The starting design is an antibody Fv, with a heavy chain (HC) and a light chain (LC), modelled against a bacterial pseudouridine synthase.

Target: MLNKPAGVISASEDRHETTVVDLITEKKRKDLFPVGRLDKDTEGLLLITNDGELAHRLLSPKKHVDKVYYAKIAGKVTEEDKKVFAEGVDIGEDKLTLPAKLHILKSGEESEITLTIREGKFHQVKRMFHAVGKEVVYLKRLRMGSLVLDENLKTGEYRALTDEERRTLTGENE

Starting design: VH: QVQLVQSGAEVKKPGSSVKVSCKASGGSISFALIHWVRQAPGQGLEWIGRILPVKNSKNYNQKFKGRATITADKSTSTAYMELSSLRSEDTAVYYCARLDGSGHGVLDYWGQGTLVTVSS VL: QIQLTQSPSSLSASVGDRVTITCSASSSVSFLYWYQQKPGKAPKAWIYYTNKLFSGVPSRFSGSGSGTDYTLTISSLQPEDFATYYCQQNYLGLYTFGGGTKVEIK

Predicted structure:
Amino acid sequence: MLNKPAGVISASEDRHETTVVDLITEKKRKDLFPVGRLDKDTEGLLLITNDGELAHRLLSPKKHVDKVYYAKIAGKVTEEDKKVFAEGVDIGEDKLTLPAKLHILKSGEESEITLTIREGKFHQVKRMFHAVGKEVVYLKRLRMGSLVLDENLKTGEYRALTDEERRTLTGENE
Amino acid sequence: QVQLVQSGAEVKKPGSSVKVSCKASGGSISFALIHWVRQAPGQGLEWIGRILPVKNSKNYNQKFKGRATITADKSTSTAYMELSSLRSEDTAVYYCARLDGSGHGVLDYWGQGTLVTVSS
Amino acid sequence: QIQLTQSPSSLSASVGDRVTITCSASSSVSFLYWYQQKPGKAPKAWIYYTNKLFSGVPSRFSGSGSGTDYTLTISSLQPEDFATYYCQQNYLGLYTFGGGTKVEIK
């Protein structure tokens, strides 16, 4: 489990950019890779592994695994936006977004929210807010399925999953 | 309640540049999406681009990319639009506008407009 | 960028007439927005999220549509409704306006 900092890409290696794997200093194997992706400027929960079979099961498109984000938004986020996101939004894909749960923490010139989405389309959270005329200022993934970002991990820090976390995550995908 | 006050009218020669200012009263522009829209005489509205000052994040209409530069000064609550290599076709009223007042995702605050005339 | 085509470019109608303005997008958009502009004035927000009236807009105005095809309707035209109406979209953070529809009272 890594609390990914902004400014690094979700890749195993890259000639020009710092990757999430470059942040792992205690490598016993050279085949580490991220499970899924977070955008370069997005922070938060990312799983790093060398187990391809586990990664394949966790990334199965058949499951609509909940992903929870915290975001700061330029613009006033309203109850109308909440309803729009619950019904689905056209973000330029072949289908509307799946029903998403928007929770408004603060509504003002800068709003603070959490958003639960059940898919992971390219830039989905950013594109959803663009559709309602707002813009994401800060984005952090807090949860992926049963896996919750450890509050004690500072940005850029990582730890191994607990046995409980690993079992729950594996059972959820089976 | 929120007011956007723009700089005055300008007359420019072809090949020169113009820089239009837009000052917000009644608050910071740090989290405001500030847009620039122009309207040539007898013509429709044309979007130039926008800025989000807190991130210095910018988008431009492809038509103006390379000629338009949008900036903001958070300390003075002022946004700027500079258009270079002016041509007679750039004669228009230039508006600034913003989205943060209603939460409806619409341009609901507009400046008074700045007439820029390009003539030899 | 998505192009918006408004039709008609202008129209003349009598007080009390029903008026319909169309806006066609070159590809699907999330929502459509409408603005009213009177001569010598900045545009005013009129309709948001395709069919929601902005504050102070009379109930004789309505918006509808989805995908690529949208309309603004005035159920009973009034003298104060003479203006130019623009549709607008903001898909993927890139804004486009329609060419405008000028509404004139006979």
């Amino acid at each position: 489990m890594l609390n990914k900092p902004a400014g690094v890409i979700s890749a195993s290696e890259d000639r020009h950019e710092t990757t999430v794997v470059d942040l792992i200093t205690e490598k016993k194997r050279k085949d580490l890779f991220p499970v899924g992706r977070l955008d370069k400027d997005t922070e938060g929960l990312l799983l790093i592994t060398n187990d391809g079979e586990l990664a394949h099961r966790l990334l199965s498109p058949k499951k609509h695994v909940d992903k929870v984000y915290y975001a700061k938004i330029a613009g006033k986020v309203t109850e109308e936006d909440k309803k729009v996101f619950a019904e689905g939004v056209d973000i330029g894909e072949d289908k509307l977004t799946l029903p998403a749960k928007l929770h408004i923490l603060k509504s003002g010139e800068e709003s603070e929210i959490t958003l639960t989405i059940r898919e992971g389309k390219f830039h989905q959270v950013k594109r959803m807010f663009h559709a309602v005329g707002k813009e994401v200022v800060y984005l952090k993934r807090l949860r992926m399925g049963s896996l919750v970002l450890d509050e004690n991990l500072k940005t850029g820090e990582y730890r191994a999953l607990t046995d409980e976390e690993r079992r729950t995550l594996t059972g959820e995908n089976e | 309640q929120v007011q956007l006050v723009q700089s005055g009218a300008e007359v420019k020669k072809p090949g020169s540049s113009v820089k239009v200012s837009c000052k917000a009263s009644g608050g910071s522009i740090s989290f405001a999406l500030i847009h620039w829209v122009r309207q040539a005489p007898g013509q429709g509205l044309e979007w130039i681009g926008r800025i989000l000052p807190v991130k210095n994040s910018k988008n431009y209409n492809q038509k103006f990319k390379g000629r338009a530069t949008i900036t903001a000064d958070k300390s003075t609550s002022t946004a700027y639009m500079e258009l270079s290599s002016l041509r007679s076709e750039d004669t228009a009223v230039y508006y600034c506008a913003r989205l943060d007042g209603s939460g409806h995702g619409v341009l609901d605050y507009w400046g008074q407009g700045t007439l820029v005339t390009v003539s030899s | 960028q998505i192009q918006l085509t408004q039709s008609p470019s202008s129209l003349s109608a009598s007080v009390g007439d029903r008026v319909t303005i169309t806006c066609s997008a070159s590809s699907s958009v999330s929502f459509l927005y409408w603005y009213q502009q009177k001569p010598g004035k900045a545009p005013k927000a009129w309709i948001y999220y395709t069919n929601k009236l902005f504050s102070g807009v009379p109930s004789r105005f309505s918006g509808s549509g989805s995908g690529t095809d949208y309309t603004l309707t005035i159920s009973s035209l009034q003298p104060e409704d003479f203006a130019t109406y623009y549709c607008q979209q903001n898909y993927l953070g890139l804004y486009t306006f329609g060419g405008g529809t000028k509404v004139e009272i006979k």

All structures and binding effects here are computed, not measured. Numbering runs sequentially along each chain, and residues without HC or LC belong to the target.

The HC sits against strand residues Ala74, Glu110, Glu135 and Val137, with a salt bridge from HC Arg50 to Glu135. The LC lays aromatic side chains on helix residues Glu80, Val84, Ala131 and Val132, and reaches the loop around Asp90.

## Design 1

What happens on swapping HC glycine 105 to threonine and LC tyrosine 91 to arginine?

Prediction: The design ranks far worse. HC Gly105 lay beside Val132, Gly133 and Lys134, while LC Tyr91 packed against Ile91 and Gly92 and hydrogen-bonded to their backbone. No reliable pose emerges, so crowding by threonine is only a possibility.

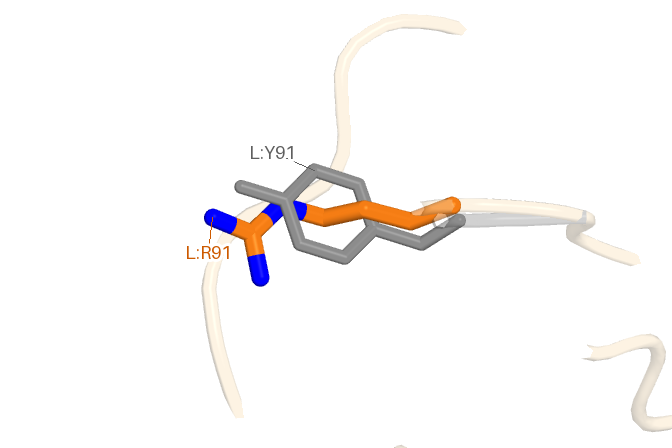
LC tyrosine 91 to arginine, with the old binder overlaid on the new pose (old side chain gray, new orange; target residues, elsewhere blue, are too distant to draw). Only one of the repeated predictions is pictured each time, with dashes for its possible hydrogen bonds; the text counts only contacts that most of the models share.

## Design 2

How do LC phenylalanine 31 to tryptophan and LC tyrosine 91 to phenylalanine fare?

Prediction: Computed binding goes down sharply, leaving the placement uncertain. Tryptophan may overfill the spot LC Phe31 occupied against Val84 and Ala131, and the other swap removes a hydroxyl able to bond to the target's backbone.

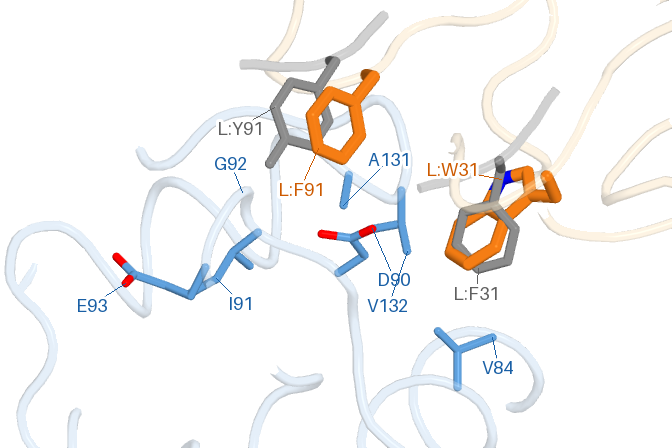
LC phenylalanine 31 to tryptophan and tyrosine 91 to phenylalanine, with Val84, Ile91, Gly92 and Ala131.

## Design 3

What follows from HC serine 57 to asparagine, LC serine 30 to leucine and LC tyrosine 49 to methionine?

Prediction: This is a much poorer predicted binder. The old side chains hydrogen-bonded to Glu135, the Asp90 backbone and Asp81 respectively, among other contacts. Leucine and methionine cannot donate such bonds, a plausible cost, though the new contacts are unresolved.

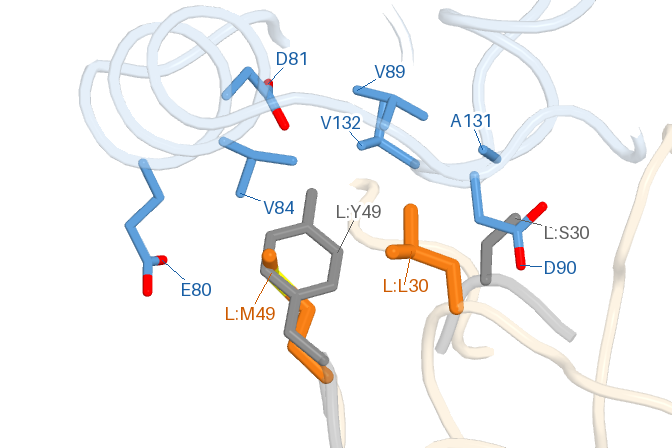
LC serine 30 to leucine and tyrosine 49 to methionine, with Asp81, Asp90, Ala131 and Val132.

## Design 4

Do LC phenylalanine 31 to tyrosine and LC asparagine 90 to tyrosine help or hurt?

Prediction: They are expected to hurt badly. Both old residues lay near Ala131, with LC Asn90 also grazing His130 and Gly133. Two tyrosines may be too bulky here, but there is no dependable pose to check.

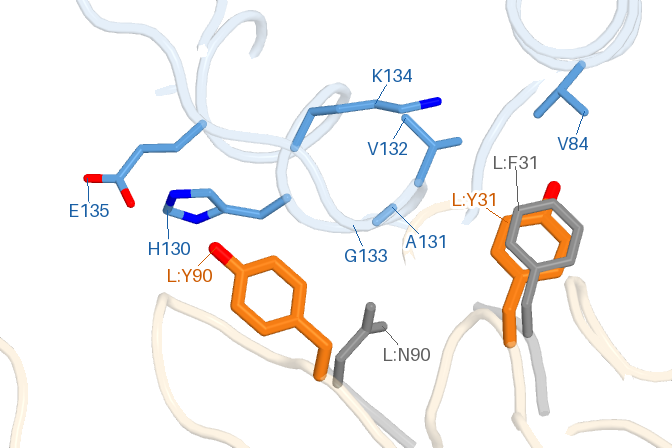
LC phenylalanine 31 and asparagine 90, each to tyrosine, with Val84, His130, Ala131 and Gly133.

## Design 5

What does LC leucine 92 to asparagine do?

Prediction: The design ranks better, and the swap is kept. Leucine rested against Arg127, whereas asparagine only brushes Arg127 and His130. An amide may suit these polar neighbours, though no new bond explains the gain.

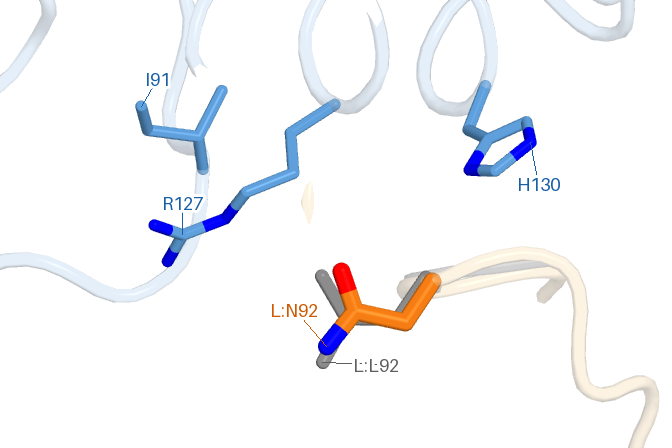
LC leucine 92 to asparagine, with Ile91, Arg127 and His130.

## Design 6

How does the best design so far respond to HC glycine 101 to serine, LC tyrosine 33 to asparagine and LC tyrosine 91 to proline?

Prediction: It is predicted to bind far worse, with no settled pose. HC Gly101 only skimmed Lys76, but the tyrosines bonded to the backbone of Ala131 and Ile91. Asparagine may be too short to reach, and proline may distort its loop.

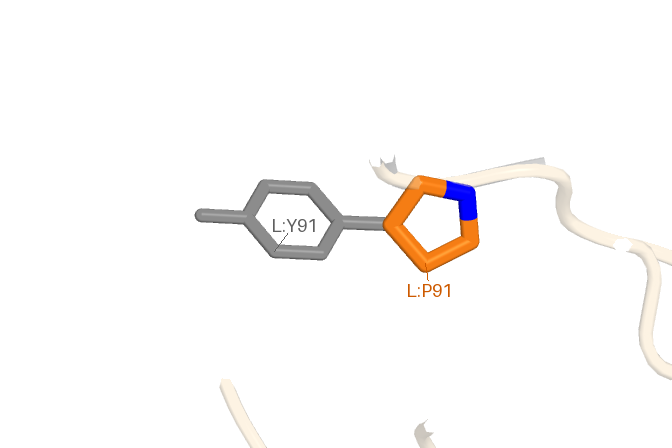
LC tyrosine 91 to proline, with the old binder overlaid on the new pose and no target residue near enough to draw.

## Design 7

What comes of HC phenylalanine 31 to tryptophan with LC tyrosine 91 to asparagine?

Prediction: Computed binding goes up, and both swaps carry forward. Phenylalanine contacted only Glu110; the larger tryptophan also covers Lys72, Ile73, Ala74 and Val137. LC Asn91 gives up the tyrosine's hold on Ile91 and Gly92.

Elsewhere, LC Gly93 gains a backbone hydrogen bond to His130, and HC His104 loses its bond to Glu80. The wider packing may outweigh the losses, but this design cannot separate the swaps.

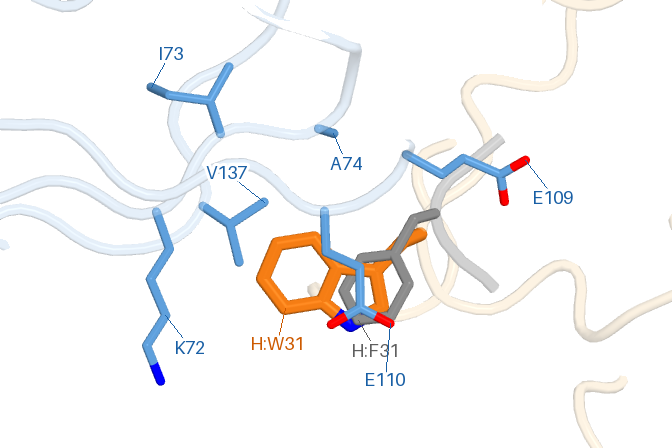
HC phenylalanine 31 to tryptophan, with Lys72, Ile73, Ala74, Glu110 and Val137.

## Design 8

Where do HC lysine 55 to leucine, HC glycine 103 to glutamine and LC asparagine 90 to histidine lead?

Prediction: The design ranks far worse and cannot be placed reliably. HC Lys55 lay against Val137 and bonded to its backbone, while the HC Gly103 backbone bonded to Lys134. Disturbing these bonds, or adding bulk at LC 90 beside His130, could be responsible.

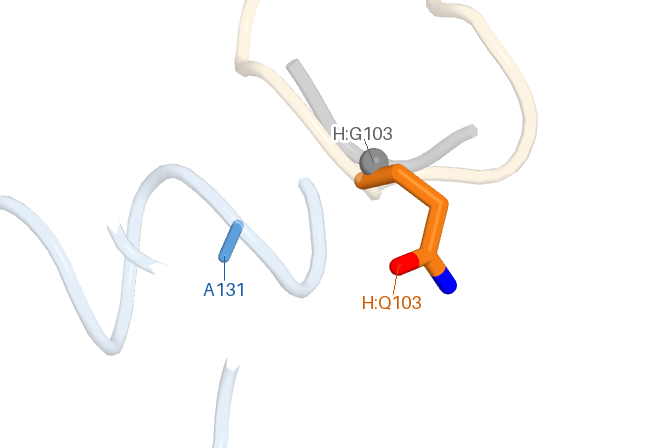
HC glycine 103 to glutamine, with Ala131 and the old binder overlaid on the new pose.

## Design 9

What about HC leucine 99 to phenylalanine, HC serine 102 to threonine and HC glycine 105 to tyrosine?

Prediction: Computed binding drops steeply. The old residues made glancing contacts around Lys76, Thr78 and Gly133. All three swaps enlarge side chains in one loop, which may lack room, although the resulting pose is too uncertain to tell.

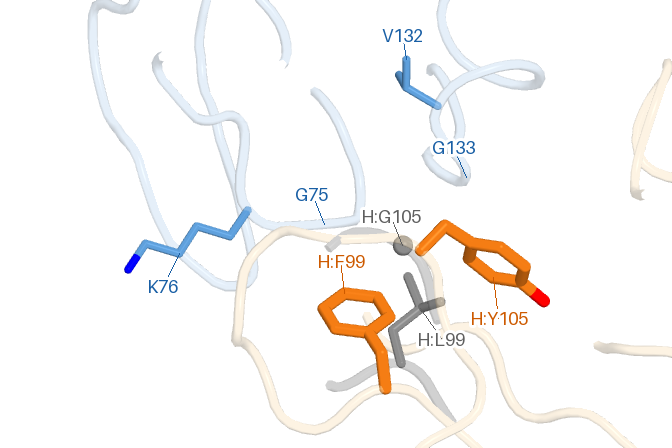
HC leucine 99 to phenylalanine and glycine 105 to tyrosine, with Gly75, Lys76, Val132 and Gly133.

## Design 10

How do LC asparagine 90 to isoleucine and LC asparagine 92 to tyrosine perform?

Prediction: The pair is expected to hurt. Tyrosine turns a light touch on Arg127 into packing and a hydrogen bond, but isoleucine no longer grazes Ala131, and LC Tyr49 loses its bond to Lys134. A new contact evidently need not improve the whole interface.

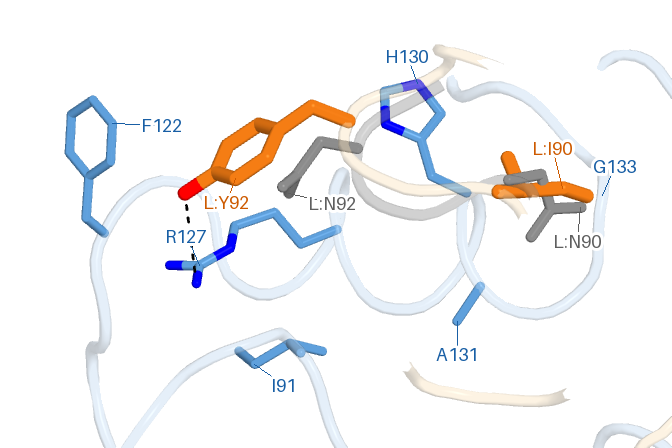
LC asparagine 90 to isoleucine and asparagine 92 to tyrosine, with Arg127, His130, Ala131 and Gly133.

## Design 11

What results from HC leucine 52 to valine, HC serine 57 to isoleucine and HC lysine 58 to isoleucine?

Prediction: This is a better predicted binder, and all three swaps stay. HC Val52 keeps contact with Glu135 but leaves Ala74, which HC Leu33 now meets. HC Ile57 trades a hydrogen bond to Glu135 for packing against Glu135 and Val137. HC 58 has no lasting target contact before or after. A closer nonpolar fit along the strands may explain the gain.

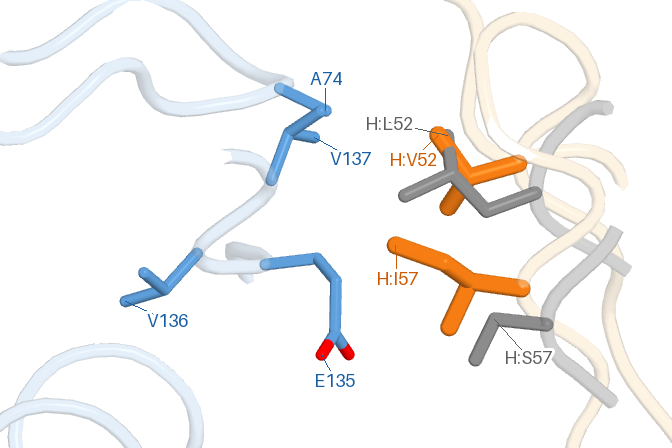
HC leucine 52 to valine and serine 57 to isoleucine, with Ala74, Glu135 and Val137.

## Design 12

What is the effect of LC tyrosine 49 to tryptophan?

Prediction: It ranks worse than the best design so far. Tryptophan retains contact with Val84 and Val132 and adds packing against Glu80 and Asp81, but the hydrogen bond to Asp81 disappears. The hydroxyl seems worth more here than extra ring surface.

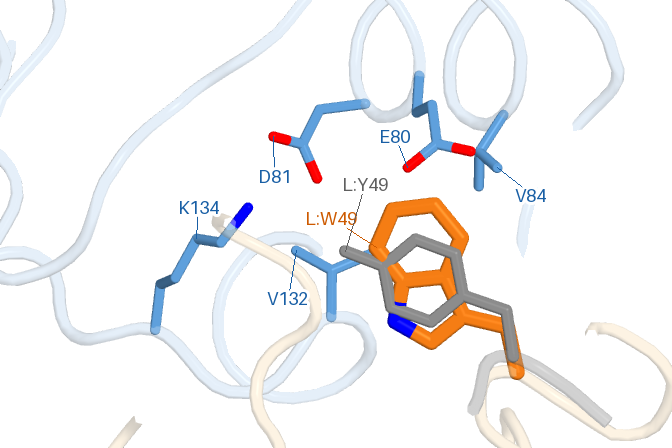
LC tyrosine 49 to tryptophan, with Glu80, Asp81, Val84 and Val132.

## Design 13

How does swapping HC tryptophan 31 to phenylalanine turn out?

Prediction: The design is predicted to bind worse. The smaller ring keeps Glu109 and Glu110 but loses Lys72, Ile73, Ala74 and Val137, and HC Ile57 also slips off Val137. This lone reversal isolates the tryptophan's benefit, which probably comes from its broad packing.

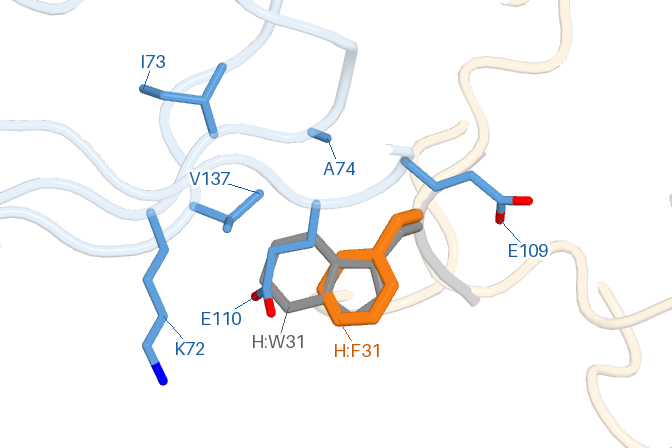
HC tryptophan 31 to phenylalanine, with Lys72, Ile73, Ala74, Glu109, Glu110 and Val137.

## Design 14

What do HC tryptophan 31 to serine and HC valine 52 to leucine do together?

Prediction: They are expected to hurt greatly, and no trustworthy pose remains. Serine cannot span the patch tryptophan covered. Since earlier designs accommodate HC Leu52 beside Glu135, losing the ring is the likelier cause.

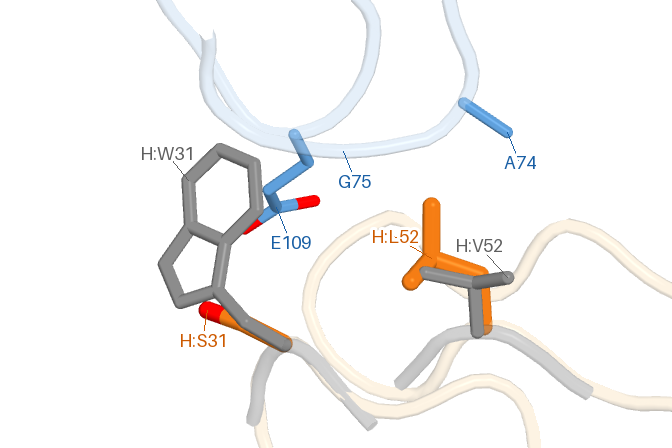
HC tryptophan 31 to serine and valine 52 to leucine, with Ala74, Gly75, Glu109 and the old binder overlaid on the new pose.

## What the target wants

Design 11 is the best overall, with a confidently modelled interface and far better predicted binding than the start. It carries HC Trp31, Val52, Ile57 and Ile58, and LC Asn91 and Asn92.

Final design: VH: QVQLVQSGAEVKKPGSSVKVSCKASGGSISWALIHWVRQAPGQGLEWIGRIVPVKNIINYNQKFKGRATITADKSTSTAYMELSSLRSEDTAVYYCARLDGSGHGVLDYWGQGTLVTVSS VL: QIQLTQSPSSLSASVGDRVTITCSASSSVSFLYWYQQKPGKAPKAWIYYTNKLFSGVPSRFSGSGSGTDYTLTISSLQPEDFATYYCQQNNNGLYTFGGGTKVEIK

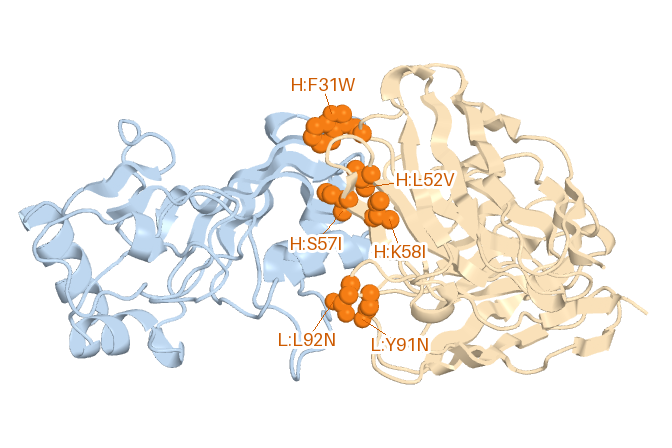
The final complex, with the target pale blue, the binder pale orange and side chains that differ from the start as orange spheres.

On the strands, the predictions favor a broad aromatic at HC 31 and, as a group, branched nonpolar side chains at HC 52, 57 and 58. Salt bridges join HC Arg50 to Glu135 and HC Arg98 to Glu109.

On the helices, they favor keeping LC Phe31 against Val84, LC Tyr33 bonded to the Ala131 backbone and LC Tyr49 bonded to Asp81. Small amides suit LC 90 and 92, which in the final model hydrogen-bond to the His130 backbone and Arg127 respectively.

The predictions most clearly discourage shrinking HC Trp31 or trading the LC Tyr49 hydroxyl for bulk. Enlarging HC glycines 101, 103 and 105 or replacing LC Asn90 also looks unfavorable, though those swaps appear only alongside others.